# Antibody variants against an HPt domain-containing protein

The target is an HPt domain-containing protein from Desulfosporosinus.

Target sequence: MNFTCRYDLKGFSNELGLPLKDMADLFSELIKEIKGELLEARNVLETRNLESLKQINHNIKGISANYRILDLYEQSCQISNALKISCDNQTLQSLFDNLFLTFESAVQEIIAFFAHEGIDISQ

Starting antibody Fv, numbered sequentially along each chain: VH: EVQLVQSGAEVKKPGESLKISCKGSGYNFTLYHIGWVRQMPGKGLEWMGIIIPRLGISRYSPSFQGQVTISADKSITTAYLQWSSLKASDTAMYYCARQNSLTPDRGFDLWGQGTLVTVSS VL: DIVMTQTPLSSPVTLGQPASISCRSSQSVSIFEGYDFLSWLQQRPGQPPRLLIYEASNRASGVPDRFSGSGAGTDFTLKISRVEAEDVGVYYCMQNMPLTSTFGGGTKVEIK

Predicted complex (target, then binder):
């Protein structure tokens, strides 16, 4: 059975000139950082601290862009737009829930890719 | 407070070795790359290279490849710029700066105070 | 290497008047559309560089709103709406794509 990943991690490794082993370490840190931001967003949504939400989303957007996690980046852009117009809390909650689900799916694919290459990055 | 503190000014002769330092404090050092920048007297800024302290991996501008060594010791949150044999043309101000390893798009948000290196016979 | 070209090299300006600085990259500094790895730095006389603008248009913390950045792809502009005495110095654009960076040649802003 051929392995597939929706993220071109091998191509990205070649672009940076970093071996997959070093790339795996960077992605392990990425996963930890985004997970922390998303957990903080849950707390901040309860208190409607919009400035903190903007900062959290900006961090996730930047990390996603830099590491070529396109679907996560696109959803972070949608959240950026929603925050600009101060949309209601139900809409923000739904957008962050979708972001979290996409993140969990992305993590599973990233871990599986590195495992296929013989590298364990599970937390 | 969050800061990068560089070692003091150096006066050297051609052919001597030199290692200058950049110590980061007040933040998680291994979440940031450290870049080194040269500014020759009266000239603009030149990017020399960058280190990923977590991995011990350095990248160099083509103009500086083989001319200097960039390294780090993450246990003391310090990056280094090193010459094995200084030339008079190495006379310049040298800055270190940090870039978030996960969000490099935010640029180099914190700069050291600079280290003046003077190389003369 | 991505070459960054700044114009003008010198911008003498009357106090209180606007200044505009252009930066062009030899190739795109964008990973995704609308996401640019372009920074602007200010270096006052005798001081280290200071980040003014990141991602082409975002002001860094503590930067006055008279500074604004714009542009995308390969063409970028820094504007100072009303130049003040403390704005004297050299301004650099910088591309900061992952693991690589290059500076523009700098633009000296001075009061005439």
């Amino acid at each position: 059975m051929n392995f597939t990943c929706r993220y071109d991690l091998k191509g990205f490794s070649n672009e940076l000139g970093l071996p997959l082993k070093d790339m795996a370490d960077l992605f392990s840190e990425l996963i930890k950082e985004i997970k922390g931001e998303l957990l903080e967003a849950r707390n901040v949504l309860e208190t409607r601290n919009l400035e903190s939400l903007k900062q959290i989303n900006h961090n996730i957007k930047g990390i996603s862009a830099n590491y070529r996690i396109l679907d996560l980046y696109e959803q972070s852009c949608q959240i950026s737009n929603a925050l600009k117009i101060s949309c209601d809390n139900q809409t923000l909650q739904s957008l962050f829930d979708n972001l979290f689900l996409t993140f969990e799916s992305a993590v599973q694919e990233i871990i599986a890719f590195f495992a296929h290459e013989g590298i364990d990055i599970s937390q | 407070e969050v800061q990068l503190v560089q070692s003091g000014a150096e006066v050297k002769k051609p052919g001597e070795s030199l290692k200058i330092s950049c110590k980061g404090s007040g933040y998680n050092f291994t979440l940031y790359h450290i870049g080194w920048v040269r500014q020759m007297p009266g000239k603009g800024l030149e990017w020399m290279g960058i280190i990923i302290p977590r991995l011990g991996i350095s990248r160099y501008s083509p103009s500086f490849q083989g001319q200097v060594t960039i390294s780090a010791d993450k246990s003391i949150t310090t990056a280094y710029l090193q010459w094995s044999s200084l030339k008079a043309s190495d006379t310049a101000m040298y800055y270190c700066a940090r870039q978030n390893s996960l969000t490099p798009d935010r640029g180099f948000d914190l700069w050291g105070q600079g280290t003046l290196v003077t190389v003369s016979s | 290497d991505i070459v960054m070209t700044q114009t003008p090299l010198s911008s003498p300006v009357t106090l209180g008047q606007p200044a505009s600085i252009s930066c062009r990259s030899s190739q795109s500094v964008s990973i995704f559309e609308g996401y640019d790895f372009l920074s602007w730095l200010q270096q006052r006389p005798g001081q280290p560089p200071r980040l003014l603008i990141y991602e082409a248009s975002n002001r860094a913390s503590g930067v006055p709103d008279r500074f604004s950045g714009s542009g995308a792809g390969t063409d970028f502009t820094l504007k100072i709406s009303r130049v003040e005495a403390e704005d004297v110095g050299v301004y650099y654009c910088m591309q900061n794509m992952p693991l690589t960076s290059t500076f523009g040649g700098g633009t000296k802003v001075e009061i005439k």

All structures and binding outcomes here are computational predictions, not experimental observations.

## Around target N66

What does heavy-chain D105Q do to the starting design?

Prediction: It ranks worse, so the start remains the parent, the best design so far. The aspartate hydrogen-bonds to target N66. The longer glutamine may fit poorly, but its placement is uncertain.

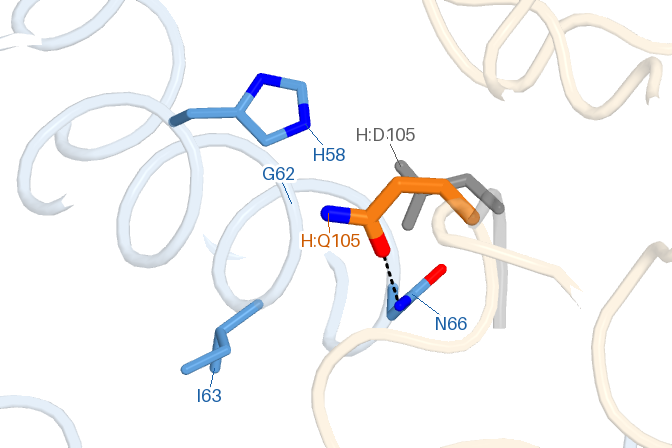
Heavy-chain D105Q near target H58, G62, I63 and N66, with the old side chain gray, the new orange and target residues blue. Dashes in these pictures mark polar contacts in a single prediction; the description keeps to bonds found in a majority of the models.

How do light-chain I31E and F37N fare together?

Prediction: The ranking hardly moves, and the parent stays. The glutamate adds a salt bridge to target R68, while the asparagine replaces packing against target N66 with a hydrogen bond. Losses elsewhere, including the bridge from heavy-chain R54 to target D25, may offset these gains.

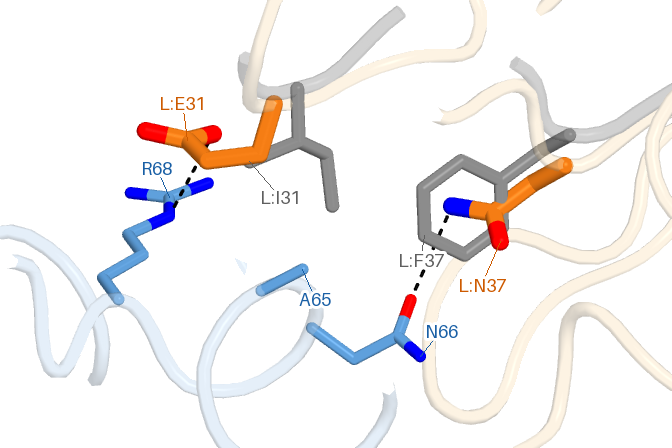
Light-chain I31E and F37N beside target A65, N66 and R68.

What about reversing a charge with heavy-chain D105R?

Prediction: The calculation strongly disfavors it. No reliable structure emerges, but a long, positive side chain may be unable to replace the aspartate's bond to target N66.

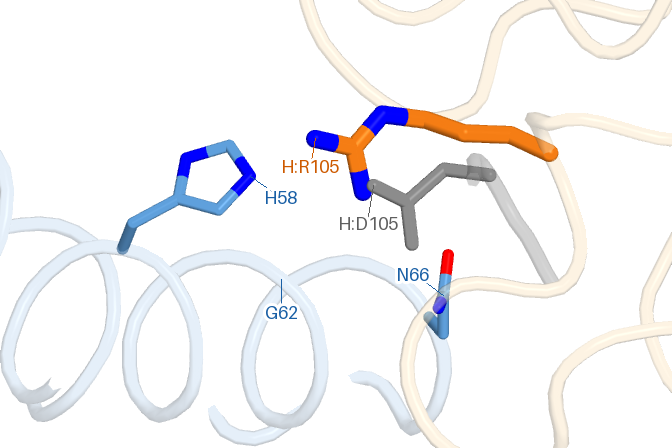
Heavy-chain D105R with target H58, G62 and N66.

What happens with heavy-chain L31D and D105P?

Prediction: This candidate is expected to be a weaker binder. Its geometry is uncertain, so either change could be responsible. Aspartate puts negative charge where leucine touched target E29, and proline cannot make a side-chain hydrogen bond to target N66.

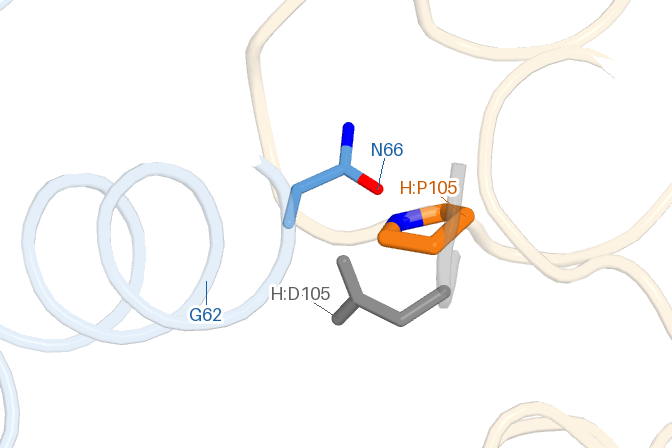
Heavy-chain D105P near target G62 and N66.

How does heavy-chain D105S perform alongside light-chain I31V?

Prediction: The pair ranks far better and becomes the parent. Serine keeps the hydrogen bond to target N66 and adds another through its backbone, while valine rests against target R68 as isoleucine did. A small polar residue probably suits heavy-chain position 105, though neither change is tested alone.

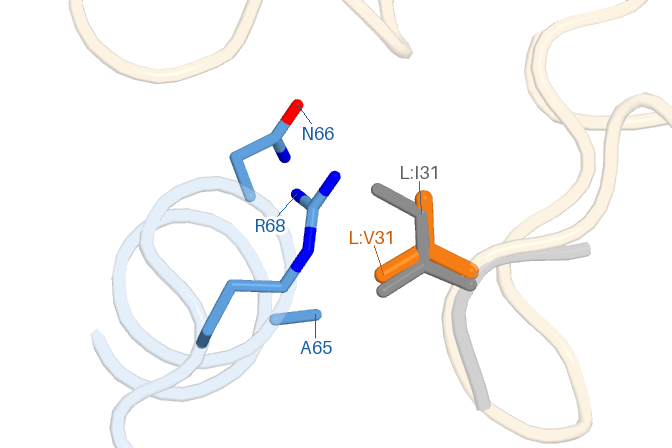
Light-chain I31V beside target A65, N66 and R68.

What follows from heavy-chain P104L with light-chain N58L?

Prediction: The modelled interaction gets much weaker. Proline's packing against target N66 gives way to a backbone hydrogen bond, while light-chain position 58 only grazes target H58 either way. Losing the rigid ring may loosen CDR-H3, although the light-chain change could contribute.

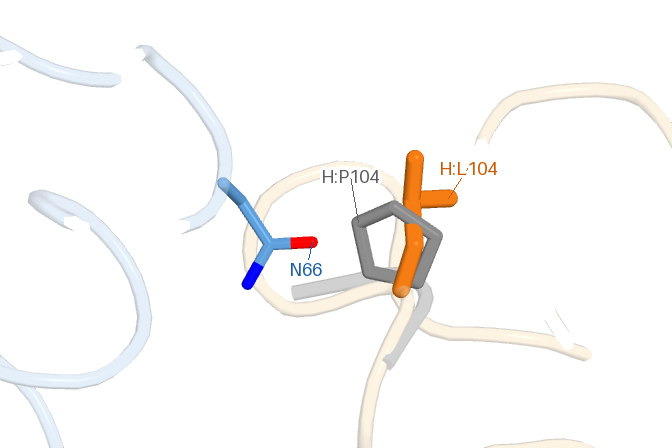
Heavy-chain P104L next to target N66.

## CDR-L1 and the heavy-chain loops

Where do light-chain E33P and Y35F rank?

Prediction: They are favored by the calculation, and both carry forward. Proline preserves the backbone hydrogen bond to target Y73. Phenylalanine loses tyrosine's contact with target K61 but still covers G62, A65 and Y73, and neighboring light-chain F32 now reaches target I69. A stiffer, less polar loop may settle better here.

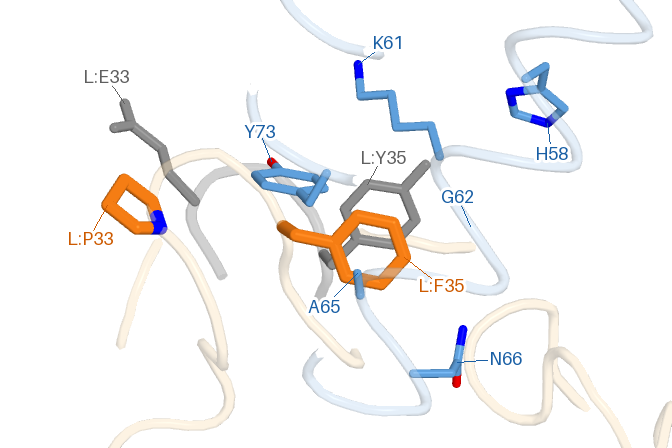
Light-chain E33P and Y35F near target K61, G62, A65 and Y73.

What is the effect of heavy-chain I57V and R106Q?

Prediction: Modelled binding is about the same, and neither is kept. Valine largely withdraws from target L18 and D22, and glutamine gives up arginine's hydrogen bonds to target H58 and N59. The contacts do not explain why this costs so little.

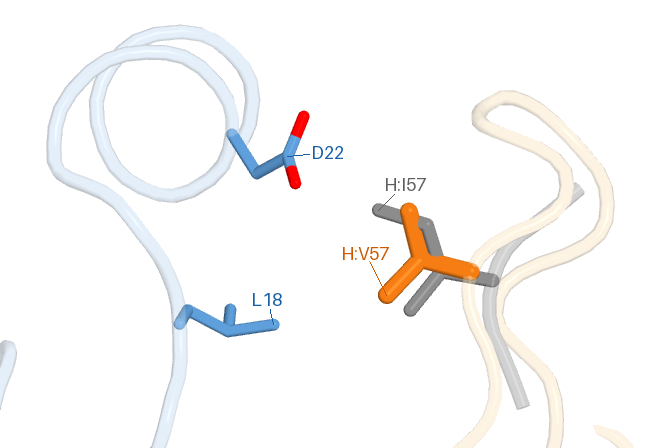
Heavy-chain I57V with target L18 and D22.

What if heavy-chain R54A accompanies light-chain P33V?

Prediction: The candidate is predicted to bind worse. Alanine loses arginine's salt bridge to target D25 and its packing against target E29. Valine retains the backbone bond to target Y73, so the missing charge pair is a plausible cause, though loop flexibility may also matter.

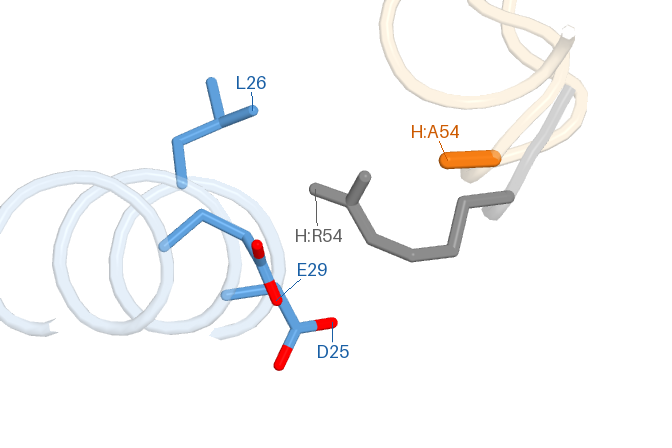
Heavy-chain R54A near target D25, L26 and E29.

How do light-chain F32K and F37H compare with the parent?

Prediction: They rank worse. Lysine gains a salt bridge to target E74 and still touches L70 and Y73, but loses target A65, R68 and I69. Histidine scarcely reaches target N66, which phenylalanine lay against. The new charge pair apparently cannot repay the lost packing.

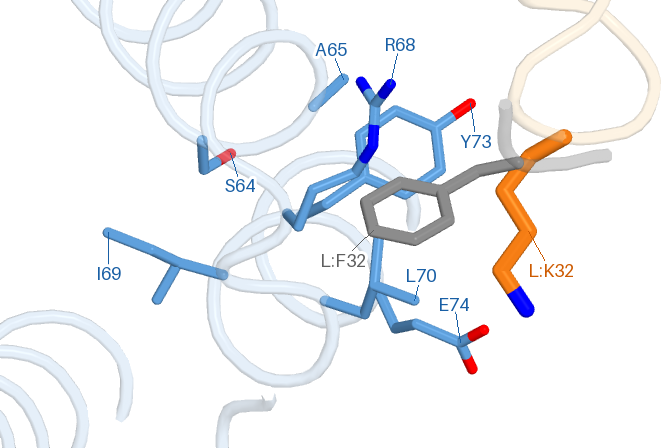
Light-chain F32K among target A65, R68, I69, L70, Y73 and E74.

What comes of heavy-chain R54Y with L55K?

Prediction: The calculation disfavors the pair. Tyrosine touches target D25 without arginine's salt bridge, while lysine bridges to target D22 and D25, where leucine packed. Positive charge may be more useful at heavy-chain position 54, or lysine may pay too much to shed its water.

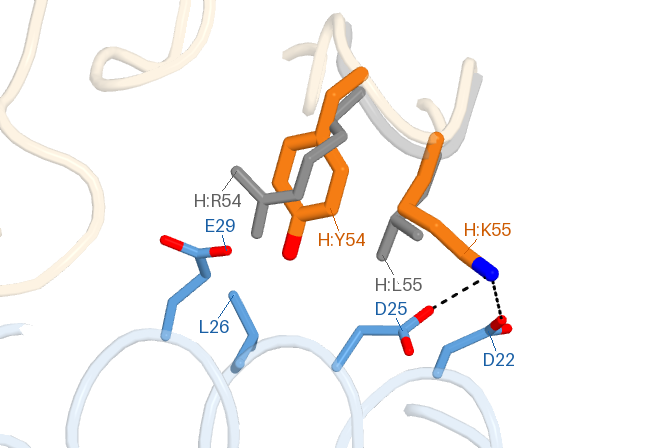
Heavy-chain R54Y and L55K beside target D22, D25, L26 and E29.

## The rim of the interface

Does light-chain G34N alter the ranking?

Prediction: It comes out roughly level, and the parent stays. Glycine and asparagine both merely brush target Y73, so the added side chain appears to have little to do.

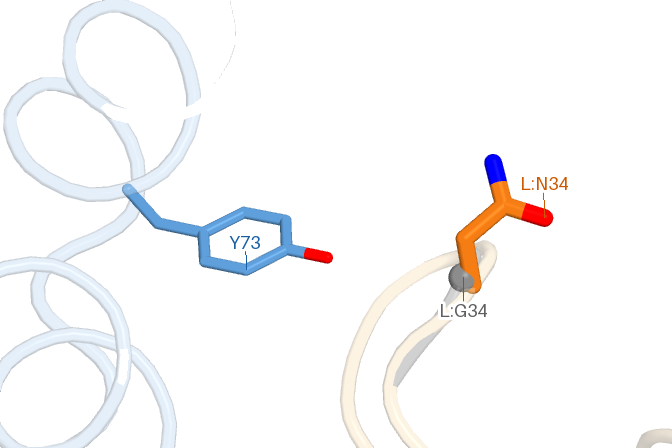
Light-chain G34N near target Y73.

And what does light-chain E55G do?

Prediction: It is expected to make a far weaker binder. Glutamate only grazes target H58, yet with glycine both that contact and the hydrogen bond from light-chain Y54 to the same histidine disappear. The glutamate may support its neighbor or the loop's shape, though the contacts hardly explain so large an effect.

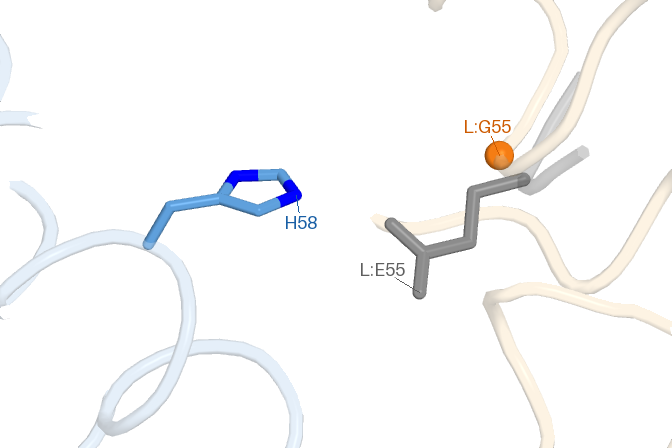
Light-chain E55G with target H58.

How does heavy-chain H33W fare?

Prediction: The modelled interaction gets stronger, making this the new parent. Neither residue touches the target consistently, and light-chain L99 loses its packing against target L16. The contacts leave the gain unexplained; tryptophan might brace the antibody's own loops.

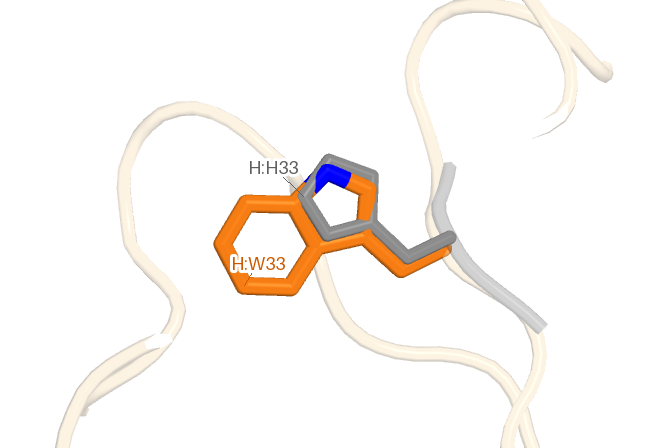
Heavy-chain H33W, with no target residue close enough to draw.

## The acidic helix and the patch from H58 to Y73

What results from heavy-chain R54K with I57N?

Prediction: The candidate ranks about the same and is not adopted. Lysine shifts the salt bridge from target D25 to E29. Asparagine stays against target L18 and hydrogen-bonds to target D22, where isoleucine packed. Either positive residue seems able to serve this acidic helix.

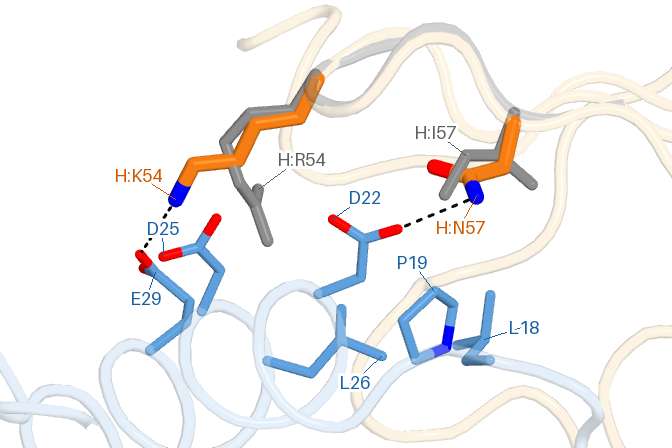
Heavy-chain R54K and I57N near target L18, D22, D25 and E29.

How does heavy-chain R106H combine with light-chain F32W?

Prediction: Together they are predicted to bind worse. Histidine rests against target H58 but loses arginine's hydrogen bonds to it and to N59. Tryptophan misses target I69, and light-chain P33 and F35 lose contacts with target Y73. Since the candidate carrying heavy-chain R106Q shed similar bonds at little cost, crowding by tryptophan is a reasonable but unproven explanation.

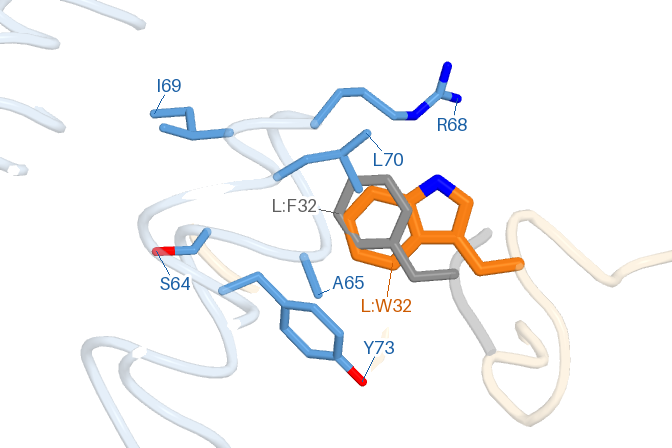
Light-chain F32W among target A65, R68, I69, L70 and Y73.

## The whole interface

The best design combines heavy-chain H33W and D105S with light-chain I31V, E33P and Y35F. It ranks far better than the start, and its interface is predicted with confidence.

Final sequence: VH: EVQLVQSGAEVKKPGESLKISCKGSGYNFTLYWIGWVRQMPGKGLEWMGIIIPRLGISRYSPSFQGQVTISADKSITTAYLQWSSLKASDTAMYYCARQNSLTPSRGFDLWGQGTLVTVSS VL: DIVMTQTPLSSPVTLGQPASISCRSSQSVSVFPGFDFLSWLQQRPGQPPRLLIYEASNRASGVPDRFSGSGAGTDFTLKISRVEAEDVGVYYCMQNMPLTSTFGGGTKVEIK

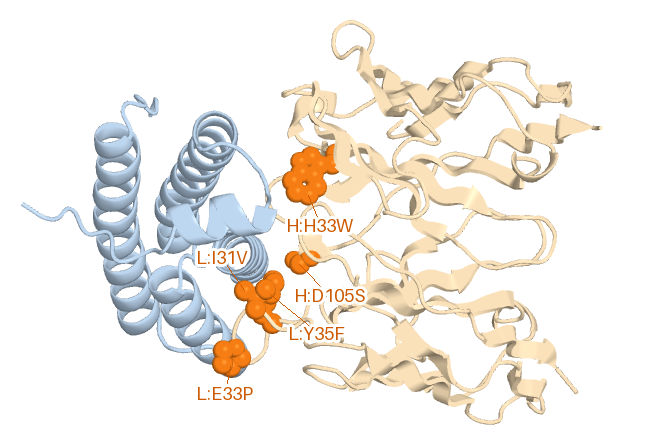
The final complex, with the target pale blue, the antibody pale orange and side chains that differ from the start as orange spheres.

At the center, the predictions favor rigid heavy-chain P104 and small, polar S105 against target N66. Nearby, heavy-chain L102 packs against target L30, I63 and Y67, though no candidate tests it. In CDR-L1, they favor largely nonpolar residues: light-chain V31 against target R68, and light-chain F32, P33 and F35 around target Y73. Target D25 and E29 appear to want a positive partner at heavy-chain position 54. Light-chain E55 and heavy-chain W33 are favored despite little or no direct contact, while heavy-chain positions 57 and 106 look more tolerant.

The calculations argue against glutamine or arginine at heavy-chain position 105 and glycine at light-chain position 55. With less certainty, because the changes come in pairs, they also discourage replacing heavy-chain P104, removing the charge of heavy-chain R54, or exchanging light-chain F32 for lysine or a larger ring.